A phenylalanine, flanked by an arginine and an isoleucine in a helix, is the most distinctive residue of this site on 291_t:CDS:1, a protein from Gigasporaceae. The sequence shown may be just one domain.

Target: MSSKNNDGFAIIQENPCPSQNSLQKEIDALFAVVYDLLKTLPIDLKLSVEEILAPREQNTEKQPRPQNRFILYRKAYIAHAKEEDPDRTRSMSIDEISKEAAQNWETLPRQAKQFFTILAEIADKRHKQLYPDYIYRPQKKETNEEFGEYIDYSECS

Starting minibinder: NEMSIESSALYLFSILIDIEELGEGNYEEAAEKIIKKLRKKFSLKELKRILEILEELQEEFDGEFLSIFIDYFKEYIKEEEEEESQ

A model of the two together, with the target as the first chain:
């Protein structure tokens, strides 16, 4: 008789057992690196490390995905732009801001890119703590293969 | 005021992620519309470079729409390569 310990709630362990938390030890070590990098970071941040790492709010029902290093940077870039020039930033679309963030990411010093890369590692590990059964693997299936438009492009030549 | 190919790929990546995060619509139709815009703006050589960068980003971070888009983009590039070799 299989037991249904599947619960509709995520149990957030507020006091994880230290002997069971190899992920937490890795996260703590990564935070130490992040705070060391922050001391000499050659860019100005208007968000704290935890504000940058905060999960995006989503429109319900999907487990949030871990945030990648550029998406974390864009969040910090937007906050900086809003504080430095709120009138200009208010007039920009997200599309325009994203173009600026991409251009500025390209020229970021290596230390700043490393900072966001390590933040992304933290975000990934925290996500694994919260969602240990999460496996993002889009199925590249031909779900409509029976009725899909079956086009063999390799034979059109 | 021109974007490099690397900046263009990062910008495209952010759009693909935003579309998935907003969550509505037909992903295949969106991919086709985006590819139509890209082919008007970039040469085949530039499109191949953008694809390489997207695939590198996909190794670090995948998404459902990102995966669908990359599959459609690969098919488009393959077809264009075959037509140019005719």
């Amino acid at each position: 008789m299989s037991s249904k310990n599947n619960d509709g709630f995520a149990i957030i362990q507020e006091n994880p057992c230290p002997s069971q938390n190899s992920l937490q030890k890795e996260i703590d070590a990564l935070f130490a690196v992040v705070y060391d990098l922050l001391k000499t970071l050659p860019i100005d941040l208007k968000l704290s490390v935890e504000e940058i790492l905060a999960p995006r709010e989503q429109n319900t029902e999907k487990q949030p995905r871990p945030q990648n290093r550029f998406i974390l940077y864009r969040k910090a870039y937007i906050a900086h732009a809003k504080e430095e020039d709120p009138d200009r930033t208010r007039s920009m679309s997200i599309d325009e801001i994203s173009k600026e963030a991409a251009q500025n990411w390209e020229t970021l010093p290596r230390q700043a890119k490393q900072f966001f890369t390590i933040l992304a590692e933290i975000a990934d590990k925290r996500h694994k703590q919260l969602y240990p059964d999460y496996i993002y693997r889009p199925q590249k299936k031909e779900t409509n293969e029976e009725f899909g438009e079956y086009i063999d492009y390799s034979e059109c030549s | 005021n021109e974007m490099s190919i690397e900046s263009s790929a990062l910008y495209l990546f952010s759009i693909l992620i935003d579309i998935e995060e907003l969550g509505e619509g037909n992903y295949e139709e969106a991919a086709e519309k985006i590819i139509k815009k890209l082919r008007k703006k970039f040469s085949l050589k530039e499109l191949k470079r953008i694809l390489e960068i997207l695939e590198e980003l996909q190794e670090e971070f995948d998404g459902e729409f990102l995966s669908i888009f990359i599959d459609y983009f690969k098919e488009y590039i393959k077809e264009e390569e075959e037509e140019e070799s005719q």

That phenylalanine is the target's F70. All structures and binding effects described here are computed, not measured in a laboratory. Each round mutates the parent, the best design so far, beginning with an 86-residue binder that has no reliably modelled pose. Mutations always refer to the binder.

## Round 1: S7R/E79V

With S7R/E79V, the predicted association with the target deteriorates. Helix 1 gains a long, positive side chain and helix 4 loses a negative one. Neither parent nor variant docks convincingly, so contacts cannot explain the decline.

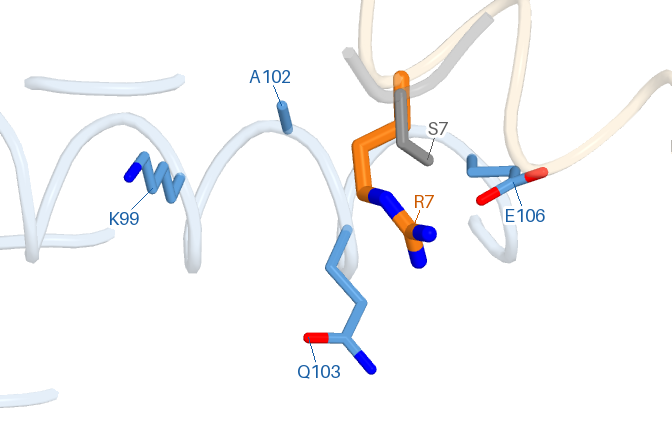
S7R beside target K99, A102, Q103 and E106, with the old side chain gray, the new one orange and target residues blue. Each close-up shows one of several predicted models, with close polar atoms joined by dashes; the description keeps to bonds found in a majority of the models.

## Round 2: E6L/E60D

The E6L/E60D variant is predicted to bind about as well as the parent. One glutamate becomes hydrophobic in helix 1, while another shortens but keeps its charge in helix 3. The pose remains uncertain, and the parent stays.

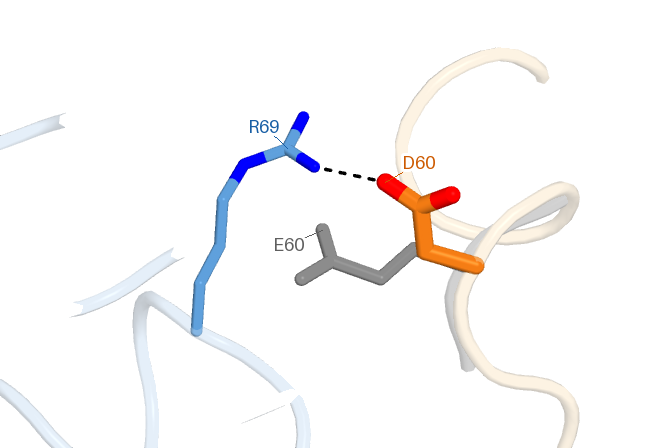
E60D and target R69, with the old binder overlaid on the new pose.

## Round 3: F13R

Under F13R, modelled binding is worse. Replacing an aromatic ring with a positive charge in helix 1 may sacrifice useful hydrophobic surface, although there is no dependable pose to confirm this.

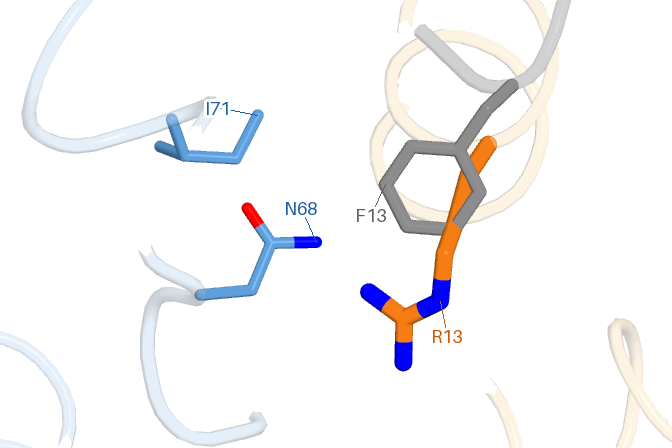
F13R with target N68 and I71.

## Round 4: Y11E/E21Q

For the Y11E/E21Q variant, predicted binding deteriorates. Helix 1 trades an aromatic residue for an acid and loses a charge farther along. With the placement still unresolved, the cause is unclear, and the starting design remains the parent.

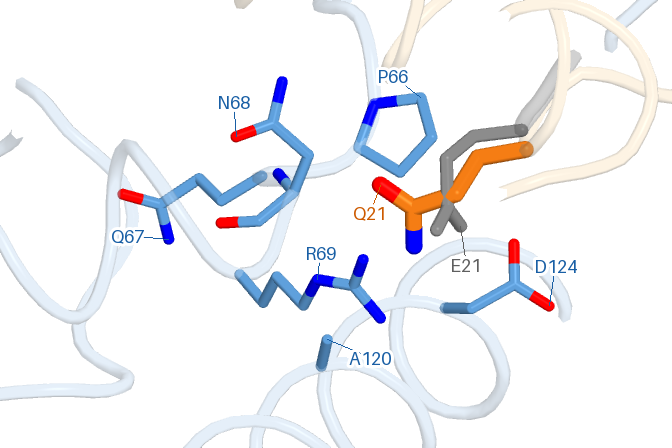
E21Q near target P66, Q67, N68 and R69, with the old binder overlaid on the new pose.

## Round 5: E21D/D62H

The computed verdict on E21D/D62H is beneficial, and a credible pose appears. Binder D21, in helix 1, forms salt bridges with target R56 and R65 and packs against R56. Binder H62, in a loop, rests on target Y136.

A short acid plausibly suits the paired arginines, and a histidine ring the tyrosine, but their contributions cannot be separated. Both mutations are carried forward.

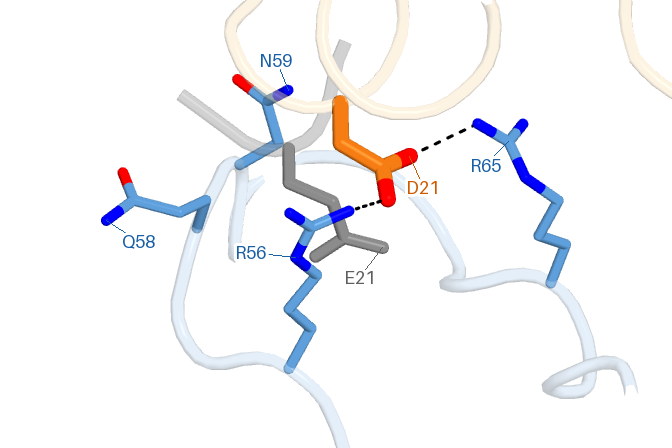
E21D among target R56, Q58, N59 and R65.

## Round 6: E20F/G63I

With E20F/G63I, the modelled complex seems far more loosely bound and loses its defined pose. In the parent, binder E20 lies against target R65 and forms a salt bridge with it, while binder G63 grazes R65 and Y136. Phenylalanine cannot supply that charge, and a branched isoleucine may crowd the loop. Either could be responsible.

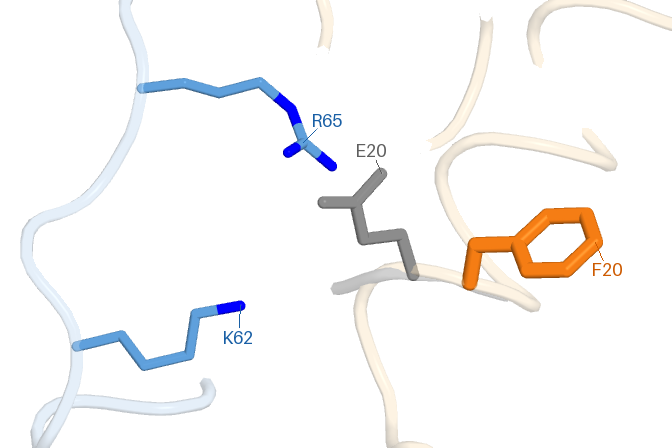
E20F with target K62 and R65, the variant overlaid on the parent's pose.

## Round 7: S14Y

With S14Y, the predicted association improves greatly. The helix 1 serine packed against target F70 and R74 and hydrogen-bonded to R74. Tyrosine keeps that packing, reaches S98 and A102, and hydrogen-bonds to the backbone of F70. Its ring appears to fill space between two target helices that serine could not span.

The pose also shifts, bringing binder L57, E60 and F61 against target F70, N68 and I71, respectively. Binder S7 loses its packing on A102, D21 its packing on R56, and D18 its salt bridge to R56. This variant becomes the parent.

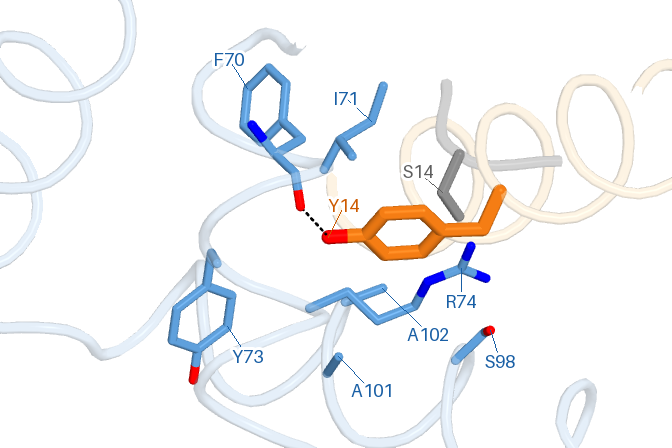
S14Y surrounded by target F70, I71, R74, S98 and A102.

## Round 8: G63S/S67F

The G63S/S67F variant is predicted to bind more avidly than the parent. Where glycine only brushed target R65, the backbone of binder S63 hydrogen-bonds to Y136. In helix 4, S67 scarcely reached target Y136 and P138, whereas F67 packs along P138, Q139 and K140. Proline and the aliphatic parts of its neighbours are plausible partners for a ring.

Elsewhere, binder Y14 replaces I17 against target I71, and F61 replaces E60 in packing against N68. Both mutations are retained, with the credit undivided.

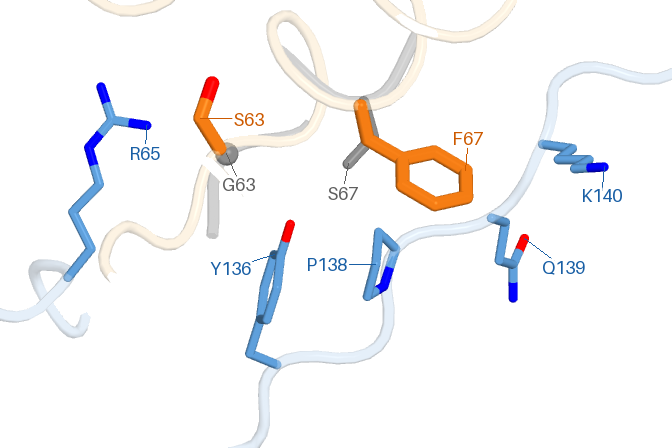
G63S/S67F alongside target R65, Y136, P138, Q139 and K140.

## Round 9: S7V/L10K

Under S7V/L10K, predicted binding is much worse, and no reliable pose survives. The parent's S7 packs against target Q103 and hydrogen-bonds to E106 and the backbone of A102, while its L10 sits against F70, A102 and W105. Valine lacks the hydroxyl, and lysine would put a charge on a hydrophobic patch, so both helix 1 changes are suspect.

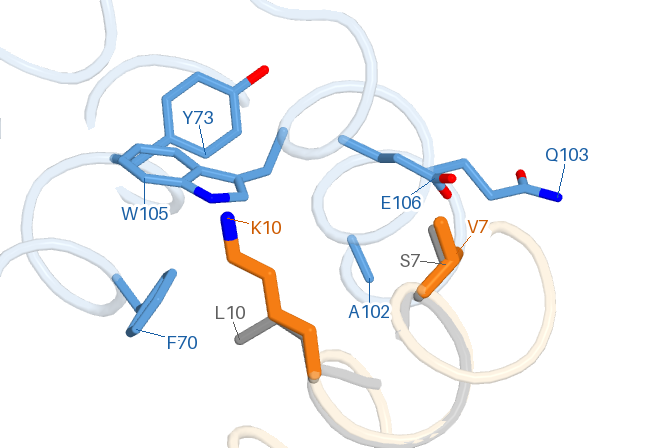
S7V/L10K with target F70, A102, Q103, W105 and E106, the variant overlaid on the parent's pose.

## Round 10: E20Q/E28K

For the E20Q/E28K variant, modelled binding deteriorates. Binder E20 formed a salt bridge with target R65, but Q20 makes only glancing contact with R56 and R65. In helix 2, E28 skimmed target K141, and K28 finds no lasting partner.

Binder D21 also loses its bridge to R56, amid smaller rearrangements along helix 1. Removing negative charge beside a basic surface probably explains the decline.

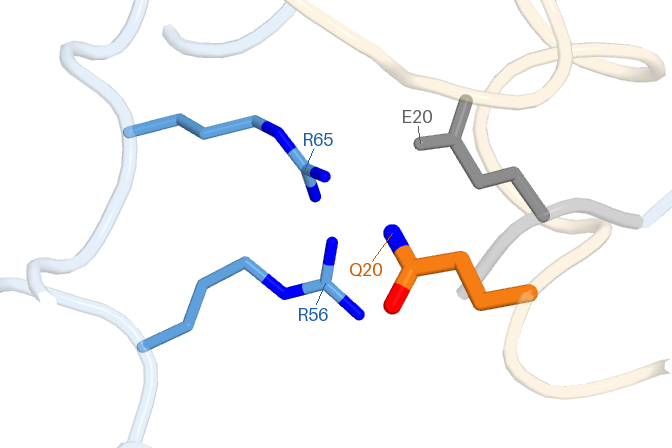
E20Q facing target R56 and R65.

## Round 11: Y14I/D21N

The computed verdict on Y14I/D21N is strongly detrimental, leaving the pose undefined. Isoleucine lacks the reach of binder Y14 and its hydrogen bond to the target's F70 backbone. Asparagine resembles D21 in size but cannot form its salt bridges to R56 and R65. Either loss could account for the result.

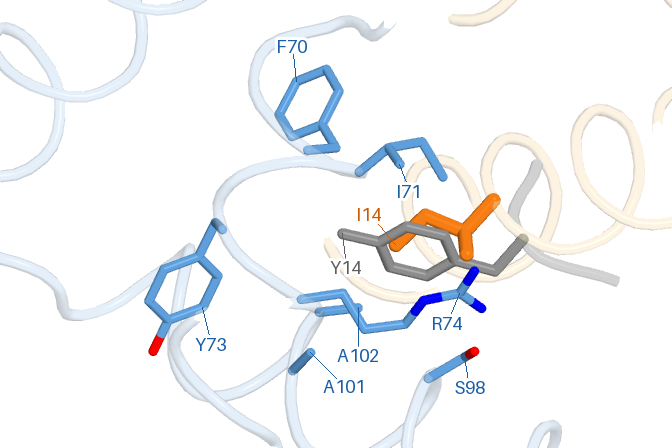
Y14I among target F70, I71, R74, S98 and A102.

## Round 12: Y27W/H62Y

With Y27W/H62Y, the modelled complex seems more loosely bound. Position 27, in helix 2, makes no persistent target contact with either ring. Binder H62 packed against target P66, Y134 and Y136, hydrogen-bonding to Y134 and, through its own backbone, to R65. Y62 keeps only the packing on Y136.

The pose shifts, breaking the hydrogen bonds from binder E60 to N68 and S63 to Y136, and separating F67 from P138. Tyrosine may be too large here, although an indirect effect of W27 remains possible.

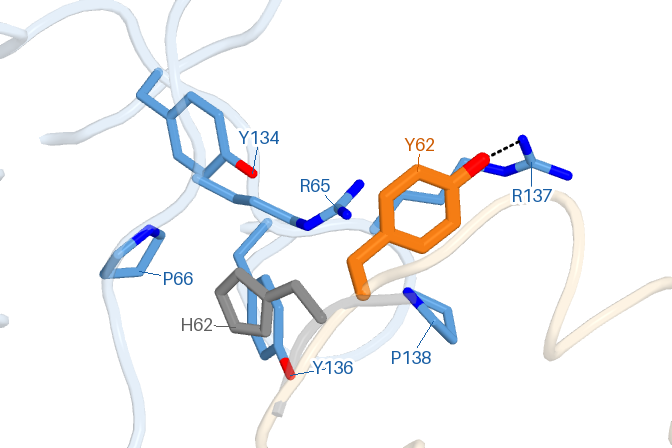
H62Y with target R65, P66, Y134 and Y136.

## Round 13: E60K

With E60K, the predicted association deteriorates sharply, and the binder no longer docks convincingly. The parent's E60, in helix 3, hydrogen-bonds to target N68 and forms a salt bridge with R69. Lysine presumably turns that attraction into repulsion. The neutral result of round 2, where aspartate kept the charge, is consistent with this, though that design had no settled pose.

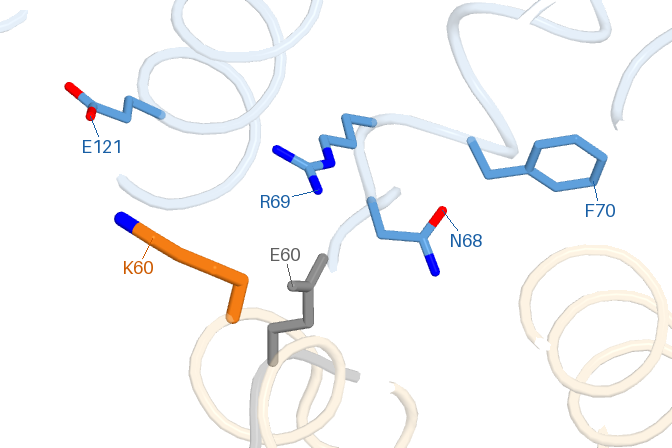
E60K near target N68, R69 and F70.

## Round 14: E60K/F67Y

The E60K/F67Y variant is predicted to bind far less avidly than the parent, again without a dependable pose. The charge reversal beside target R69 is joined by a hydroxyl on the ring that packed against P138, Q139 and K140. Because E60K alone causes a large decline, little can be concluded about F67Y.

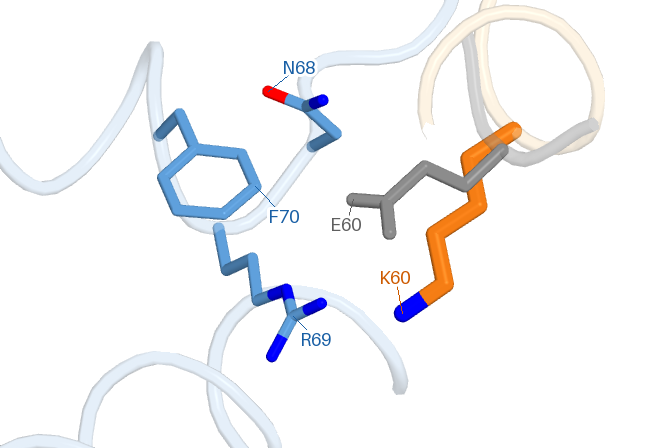
E60K with target N68, R69 and F70, the variant overlaid on the parent's pose.

## Round 15: L57N/H62Y

Under L57N/H62Y, modelled binding is much worse, and the pose becomes uncertain. Binder L57, in helix 3, packed against target F70, a role that polar asparagine suits poorly. H62Y again replaces the histidine lodged against P66, Y134 and Y136. The steeper decline than in round 12 suggests a cost from L57N, though no variant isolates it.

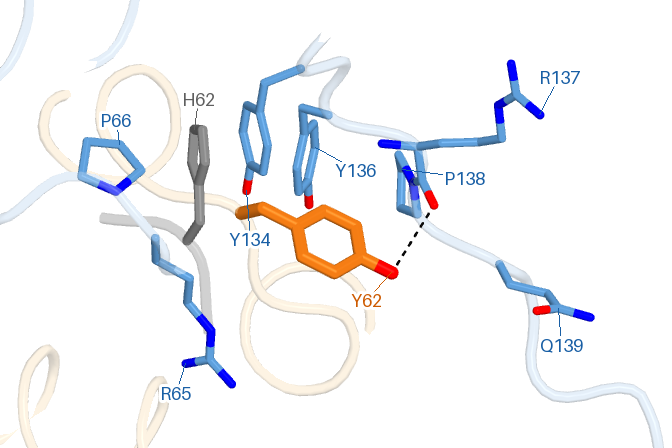
H62Y beside target R65, P66, Y134, Y136 and P138.

## What the target favors

The best design comes from round 8 and carries S14Y/E21D/D62H/G63S/S67F. Its interface is confidently modelled, and its predicted binding far exceeds that of the start.

Final minibinder: NEMSIESSALYLFYILIDIEDLGEGNYEEAAEKIIKKLRKKFSLKELKRILEILEELQEEFHSEFLFIFIDYFKEYIKEEEEEESQ

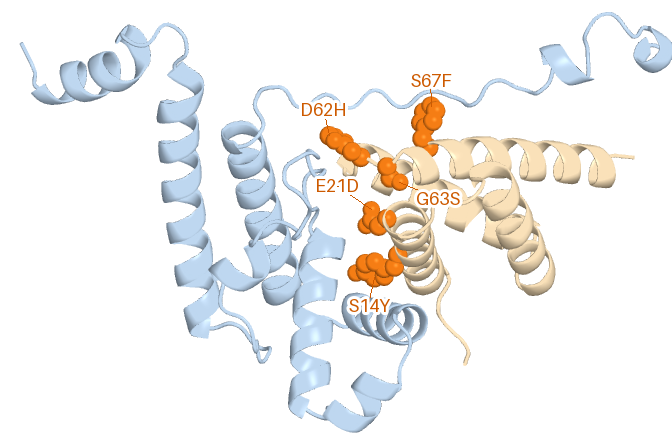
The final complex, with the target pale blue, the binder pale orange and side chains that differ from the start as orange spheres.

The predictions favor hydrophobic cover for target F70 and I71, supplied by binder L10, F13, L57, F61 and Y14, whose ring also offers a hydrogen-bonding hydroxyl. Around this centre they favor acids: binder E20 and D21 for target R56 and R65, and E60 for R69. At the edges they favor a small, polar S7 near target E106, and a compact H62, a small S63 and an aromatic F67 along the target loop from Y134 to K140.

The evidence is cleanest for Y14 and E60, each changed alone within a modelled interface. The predictions argue against neutralizing or reversing these acids, putting charged or polar residues in place of the hydrophobic contacts, shortening Y14, and adding bulk at binder positions 62 and 63.